# Mutating a minibinder against a DUF218 domain-containing protein

The target was a DUF218 domain-containing protein from Methanolacinia petrolearia.

Target sequence: MMPKDETTVIIILGNRLQSKQIHQELKGRMDCGLKVFREEGGILLLSGGRSNPEIDVPECGIMKDYAVGRGVDPSNIITEDSSLDTIGNAVFSREIVDKLDAVSKIFVITSCYHVERSRYLFDMCFGDRYLLDFEPCYECPGDPGHEEESMEEAIRFFRGIERGDIEKIMEGLYLQHDLYKF

Starting binder: MDEPPNSSPTPIARRFRAIIEAAGGEINEDVLRRLEAFVETIENPRLKEFGRQVLEQVRERARQ

All structures and effects on binding described here were computed, not measured.

## Ile20 to Leu and Arg61 to Leu

This variant greatly underperformed the starting design, the first incumbent, in silico. Binder residues Ile20 (helix 1) and Arg61 (helix 3) had only grazed target Phe182, which hardly explained why no reliable pose emerged.

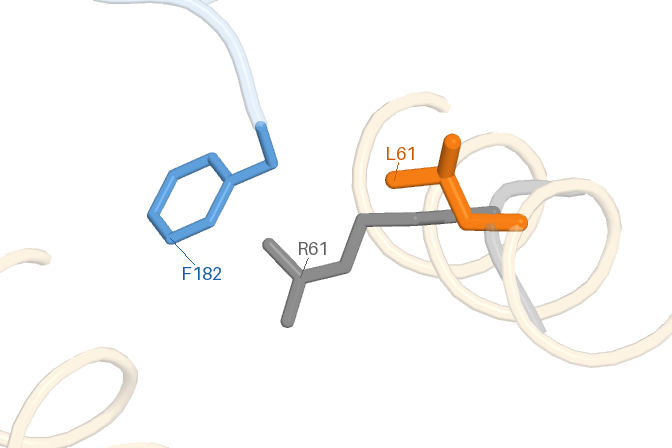
Arg61 to Leu near Phe182, overlaid on the earlier pose, with the old side chain gray, the new one orange and target residues blue. Throughout, dashed lines are the polar contacts of just the one model drawn; the text counts only contacts that most of the models share.

## Ser8 to Asn and Arg61 to Lys

In silico, this pair underperformed. Loop residue Asn8 packed against target Met170, which serine had merely brushed, and hydrogen-bonded to target Glu95; Lys61 remained peripheral. Binder Arg14 gained a hydrogen bond to target Ser82, but binder Thr10 lost its bond to Glu95, and binder Glu3 its salt bridge to target Lys99.

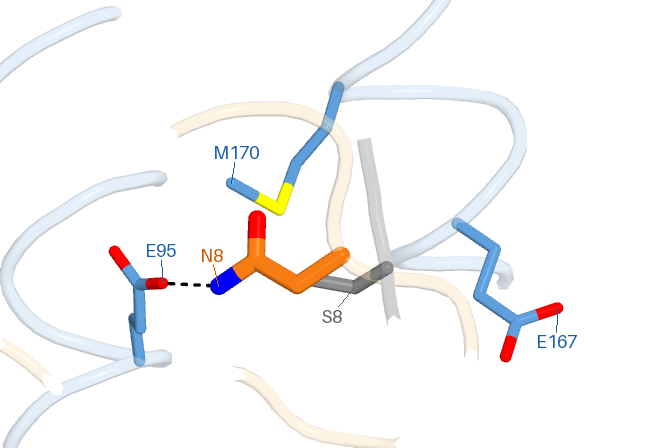
Ser8 to Asn with target Glu95, Glu167 and Met170.

## Arg17 to Leu and Phe50 to Val

The variant underperformed badly in silico, yielding no dependable pose. In helix 1, Arg17 had hydrogen-bonded to the target's Tyr180 backbone and packed on its Phe182. In helix 3, Phe50 had covered target Glu171, Tyr174 and Leu175, a patch probably too broad for valine.

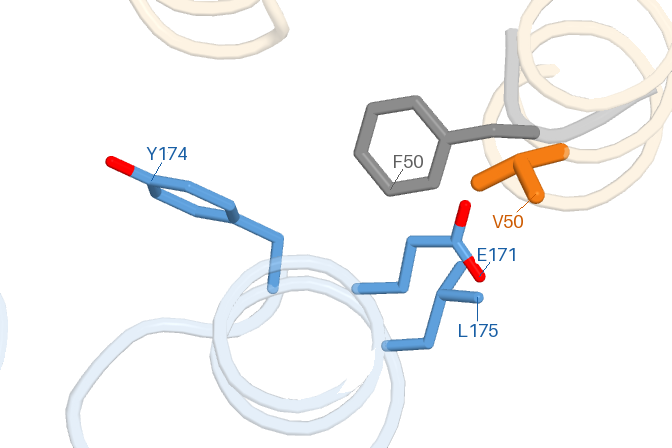
Phe50 to Val near target Glu171, Tyr174 and Leu175, overlaid on the earlier pose.

## Ser7 to Lys and Gln53 to Glu

These mutations underperformed heavily in silico, leaving the pose uncertain. Loop residue Ser7 had skimmed target Glu167, while Gln53 in helix 3 had rested on target Leu175. A negative charge may have suited that nonpolar neighbor poorly.

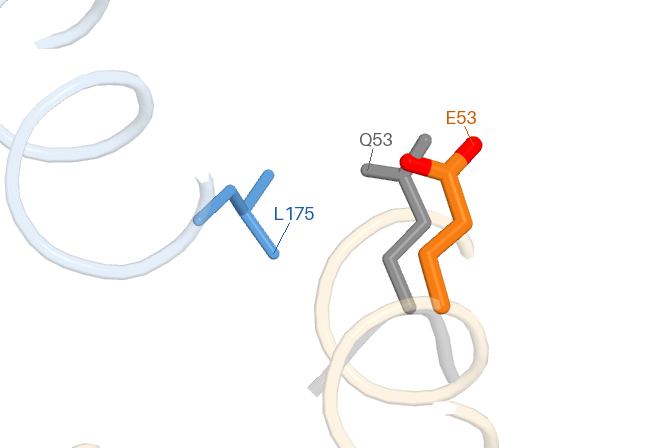
Gln53 to Glu near target Leu175, overlaid on the earlier pose.

## Thr10 to Val and Ile27 to Leu

This variant outperformed in silico and became the incumbent. In helix 1, Thr10 had hydrogen-bonded to target Glu95 and Tyr174. Valine, with a methyl replacing the hydroxyl, instead packed against target Phe92, Glu95 and Met170, suggesting that this site welcomed a nonpolar group. Binder Arg14 gained a salt bridge to Glu95, while binder Pro9 left Tyr174. Loop position 27 made no lasting contact either way, though its contribution was not isolated.

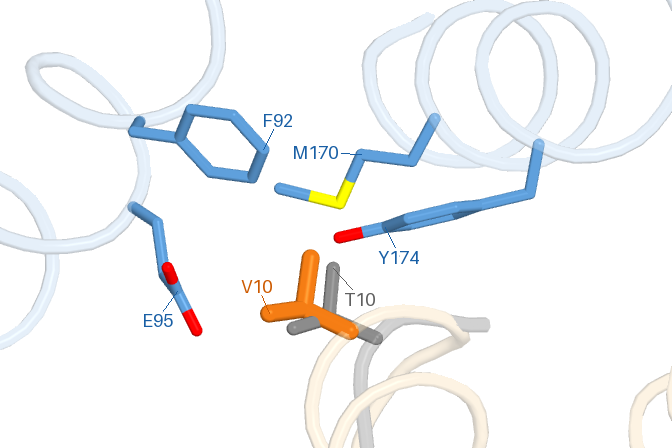
Thr10 to Val with target Phe92, Glu95, Met170 and Tyr174.

## Ala13 to Met and Arg14 to Tyr

The two helix 1 mutations underperformed by a wide margin in silico. Met13 packed on target Tyr174 and Phe182 just as alanine had, reaching no new partner. Neutral Tyr14 lost the salt bridge to target Glu95 and found no steady replacement.

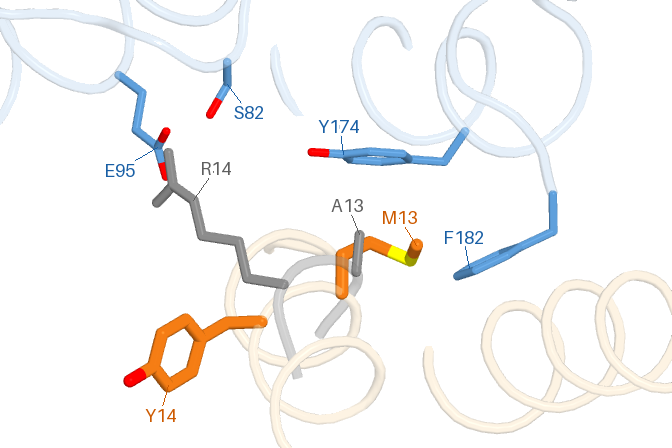
Ala13 to Met and Arg14 to Tyr with target Ser82, Glu95, Tyr174 and Phe182.

## Ser8 to Val and Arg14 to Asn

In silico, the variant severely underperformed, and its placement was unreliable. Ser8 had had little contact with target Met170. The likelier cost was at position 14, where short, uncharged asparagine could not form a salt bridge to target Glu95.

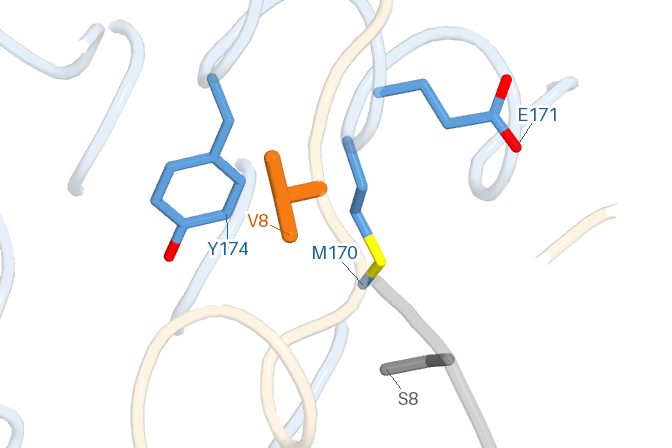
Ser8 to Val near target Met170, Glu171 and Tyr174, overlaid on the earlier pose.

## Arg14 to Lys and Phe50 to Tyr

These conservative mutations greatly underperformed in silico, giving no trustworthy pose. Lysine kept the charge but lacked arginine's reach and forked tip for engaging target Glu95. Tyrosine added a hydroxyl to the ring that had lain against target Tyr174 and Leu175. Either could have been responsible.

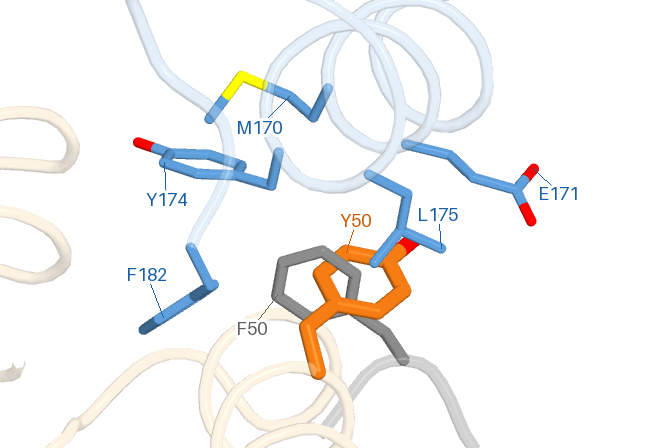
Phe50 to Tyr with target Met170, Glu171, Tyr174, Leu175 and Phe182.

## Ser8 to Met and Val58 to Tyr

This combination underperformed sharply in silico. The binder shifted: Met8 brushed target Ser82 instead of Met170, and helix 3 position 58 lost its packing on target Phe182, perhaps because tyrosine was too bulky. Binder Pro9 left target Met170 and Glu171, while binder Val10 traded target Glu95 for Ser82 and Tyr180.

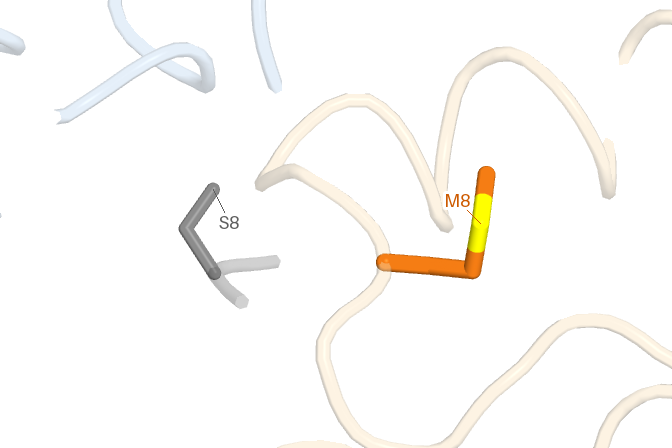
Ser8 to Met, with the old binder overlaid on the new pose and no target residue near enough to draw.

## Arg17 to Gln and Arg61 to Lys

The pair outperformed in silico and was carried forward. Gln17 kept the packing on target Phe182 but gave up the hydrogen bond to the target's Tyr180 backbone, and Lys61 still only grazed Phe182. Binder Arg14 no longer sat near target Lys99, possibly easing repulsion. Arg61 to Lys had earlier appeared in an underperforming variant, so its effect remained unclear.

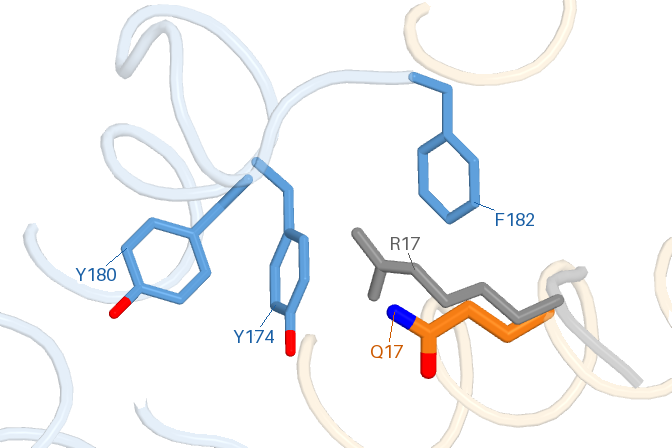
Arg17 to Gln with target Tyr174, Tyr180 and Phe182.

## Asp2 to Pro and Pro11 to Asn

Together these outperformed in silico, giving a new incumbent. Loop position 2 had no steady contact, and helix 1 position 11 only skimmed target Glu95, before and after. Binder Val10 moved from Glu95 onto target Tyr174, and binder Arg14 lost a hydrogen bond to target Ser82. Replacing proline may have let the helix settle differently, but the contacts offered no firm explanation.

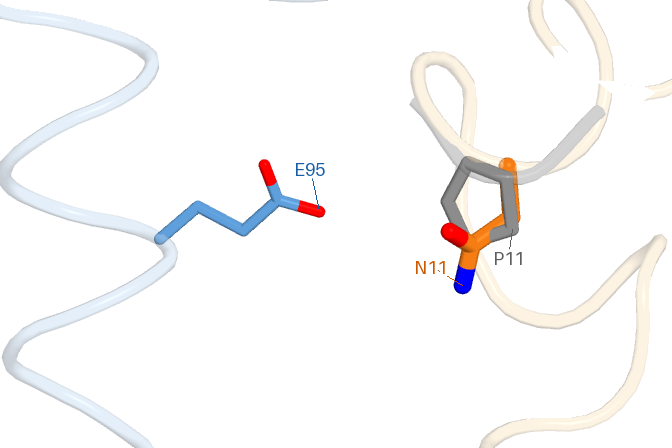
Pro11 to Asn with target Glu95.

## Arg14 to Gln and Gln57 to Thr

The variant underperformed in silico. Gln14 lost the salt bridge to target Glu95 and merely brushed target Ser82. In helix 3, Gln57 had hydrogen-bonded to the target backbone at Leu175 and Phe182; the shorter threonine only packed on Phe182. Both losses plausibly mattered.

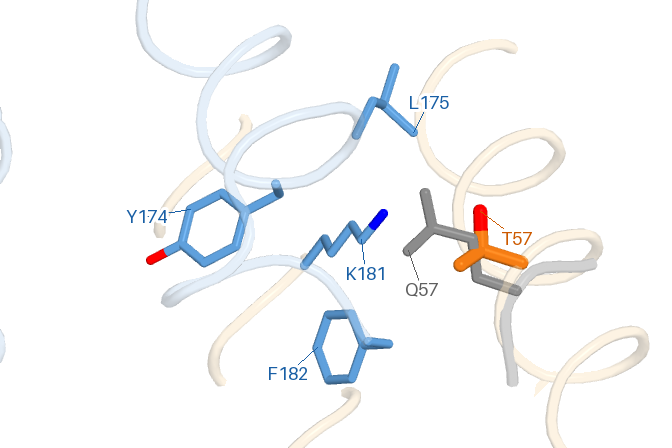
Gln57 to Thr with target Tyr174, Leu175, Lys181 and Phe182.

## Ile20 to Met and Arg46 to Leu

In silico, these mutations underperformed markedly. Met20 preserved the packing that Ile20 now made on target Phe182. In helix 3, Arg46 had lightly touched target Glu167 and Glu171, whereas leucine made no stable contact. Losing a positive charge beside two acids may have cost more than such light contact suggested.

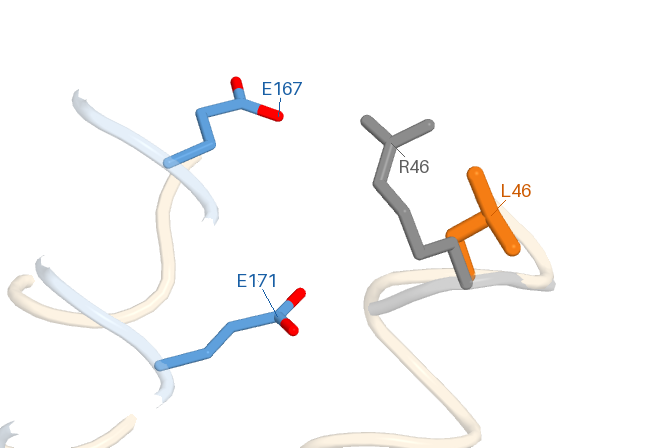
Arg46 to Leu with target Glu167 and Glu171.

## Val10 to Phe and Asn11 to Lys

This variant underperformed the incumbent in silico. Phe10 retained target Phe92 and Met170 but exchanged Tyr174 for Glu95. Lys11 placed a positive charge near target Lys99, and binder Arg14 lost its salt bridge to Glu95. Crowding, repulsion or both could have contributed.

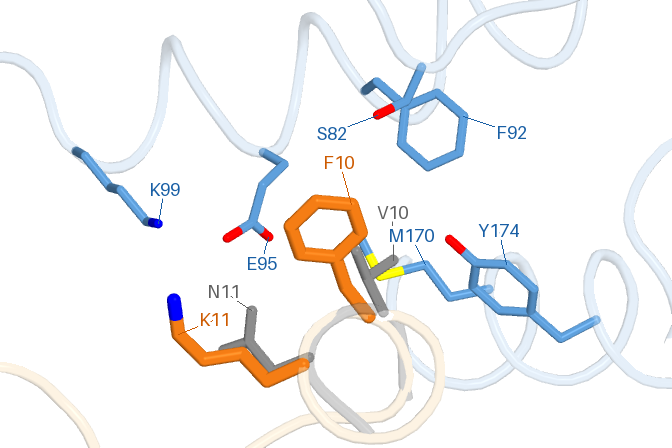
Val10 to Phe and Asn11 to Lys with target Ser82, Phe92, Glu95, Lys99, Met170 and Tyr174.

## Val10 to Leu and Gln57 to Arg

The variant roughly matched the incumbent in silico and was not adopted. Leu10 kept valine's packing partners and added target Glu95. Arg57 retained the hydrogen bond to the target's Leu175 backbone but replaced the one to Phe182 with packing. Both mutations may have been tolerated, or their effects may have canceled.

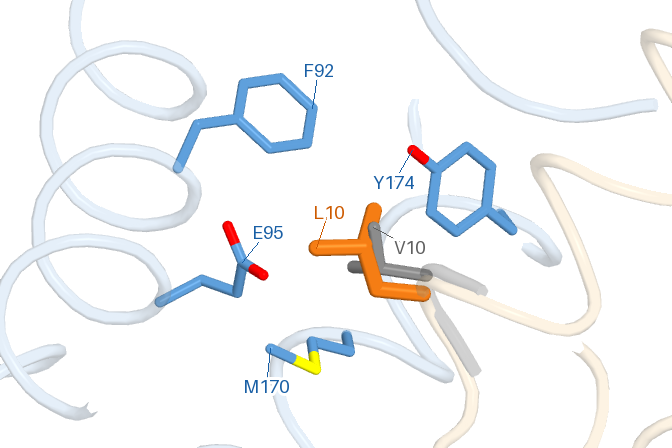
Val10 to Leu with target Phe92, Glu95, Met170 and Tyr174.

## Pro9 to Arg and Arg14 to His

These helix 1 mutations underperformed substantially in silico. Arg9 gave up proline's packing on target Glu167 but formed a salt bridge to target Glu171, and binder Glu3 paired with target Lys99. Those gains apparently could not offset the losses: His14 swapped the salt bridge to target Glu95 for a hydrogen bond to Ser82, and binder Val10 left target Tyr174.

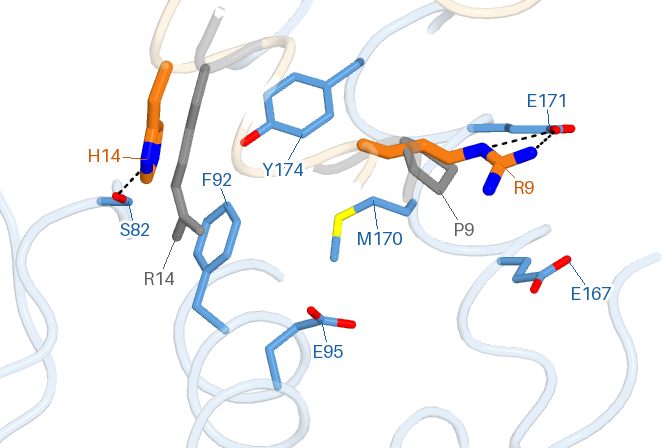
Pro9 to Arg and Arg14 to His with target Ser82, Phe92, Glu95, Glu167, Met170, Glu171 and Tyr174.

## The final design and the target's preferences

The best design carried Asp2 to Pro, Thr10 to Val, Pro11 to Asn, Arg17 to Gln, Ile27 to Leu and Arg61 to Lys. It far outperformed the starting binder in silico, with a confidently predicted interface.

Final binder: MPEPPNSSPVNIARRFQAIIEAAGGELNEDVLRRLEAFVETIENPRLKEFGRQVLEQVREKARQ

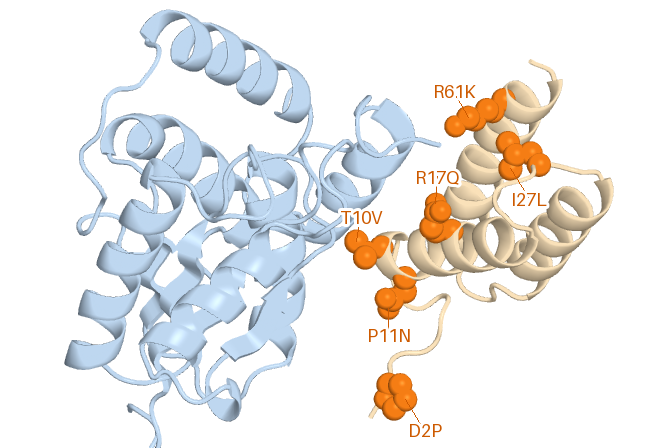
The final complex, with the target pale blue, the binder pale orange and mutated side chains as orange spheres.

The predictions favored a largely nonpolar face formed by helices 1 and 3. Binder position 10 suited a modest aliphatic side chain, valine or perhaps leucine, against target Phe92, Met170 and Tyr174, with binder Pro9 packing alongside. Binder Phe50 covered target Glu171, Tyr174 and Leu175, and binder Gln53 also rested on Leu175. Binder Ala13, Phe16, Ile20, Val54 and Val58 surrounded target Phe182.

Among polar contacts, the predictions favored binder Arg14 paired with target Glu95, a long hydrogen-bond donor at position 57 reaching the target backbone, and probably Arg46 near the target's acidic helix. They disfavored every variant that replaced Arg14 or Phe50, as well as those with an aromatic ring at 10 or 58, an acid at 53, or lysine at 11 beside target Lys99. Because mutations always came in pairs, these single-position preferences remained inferences.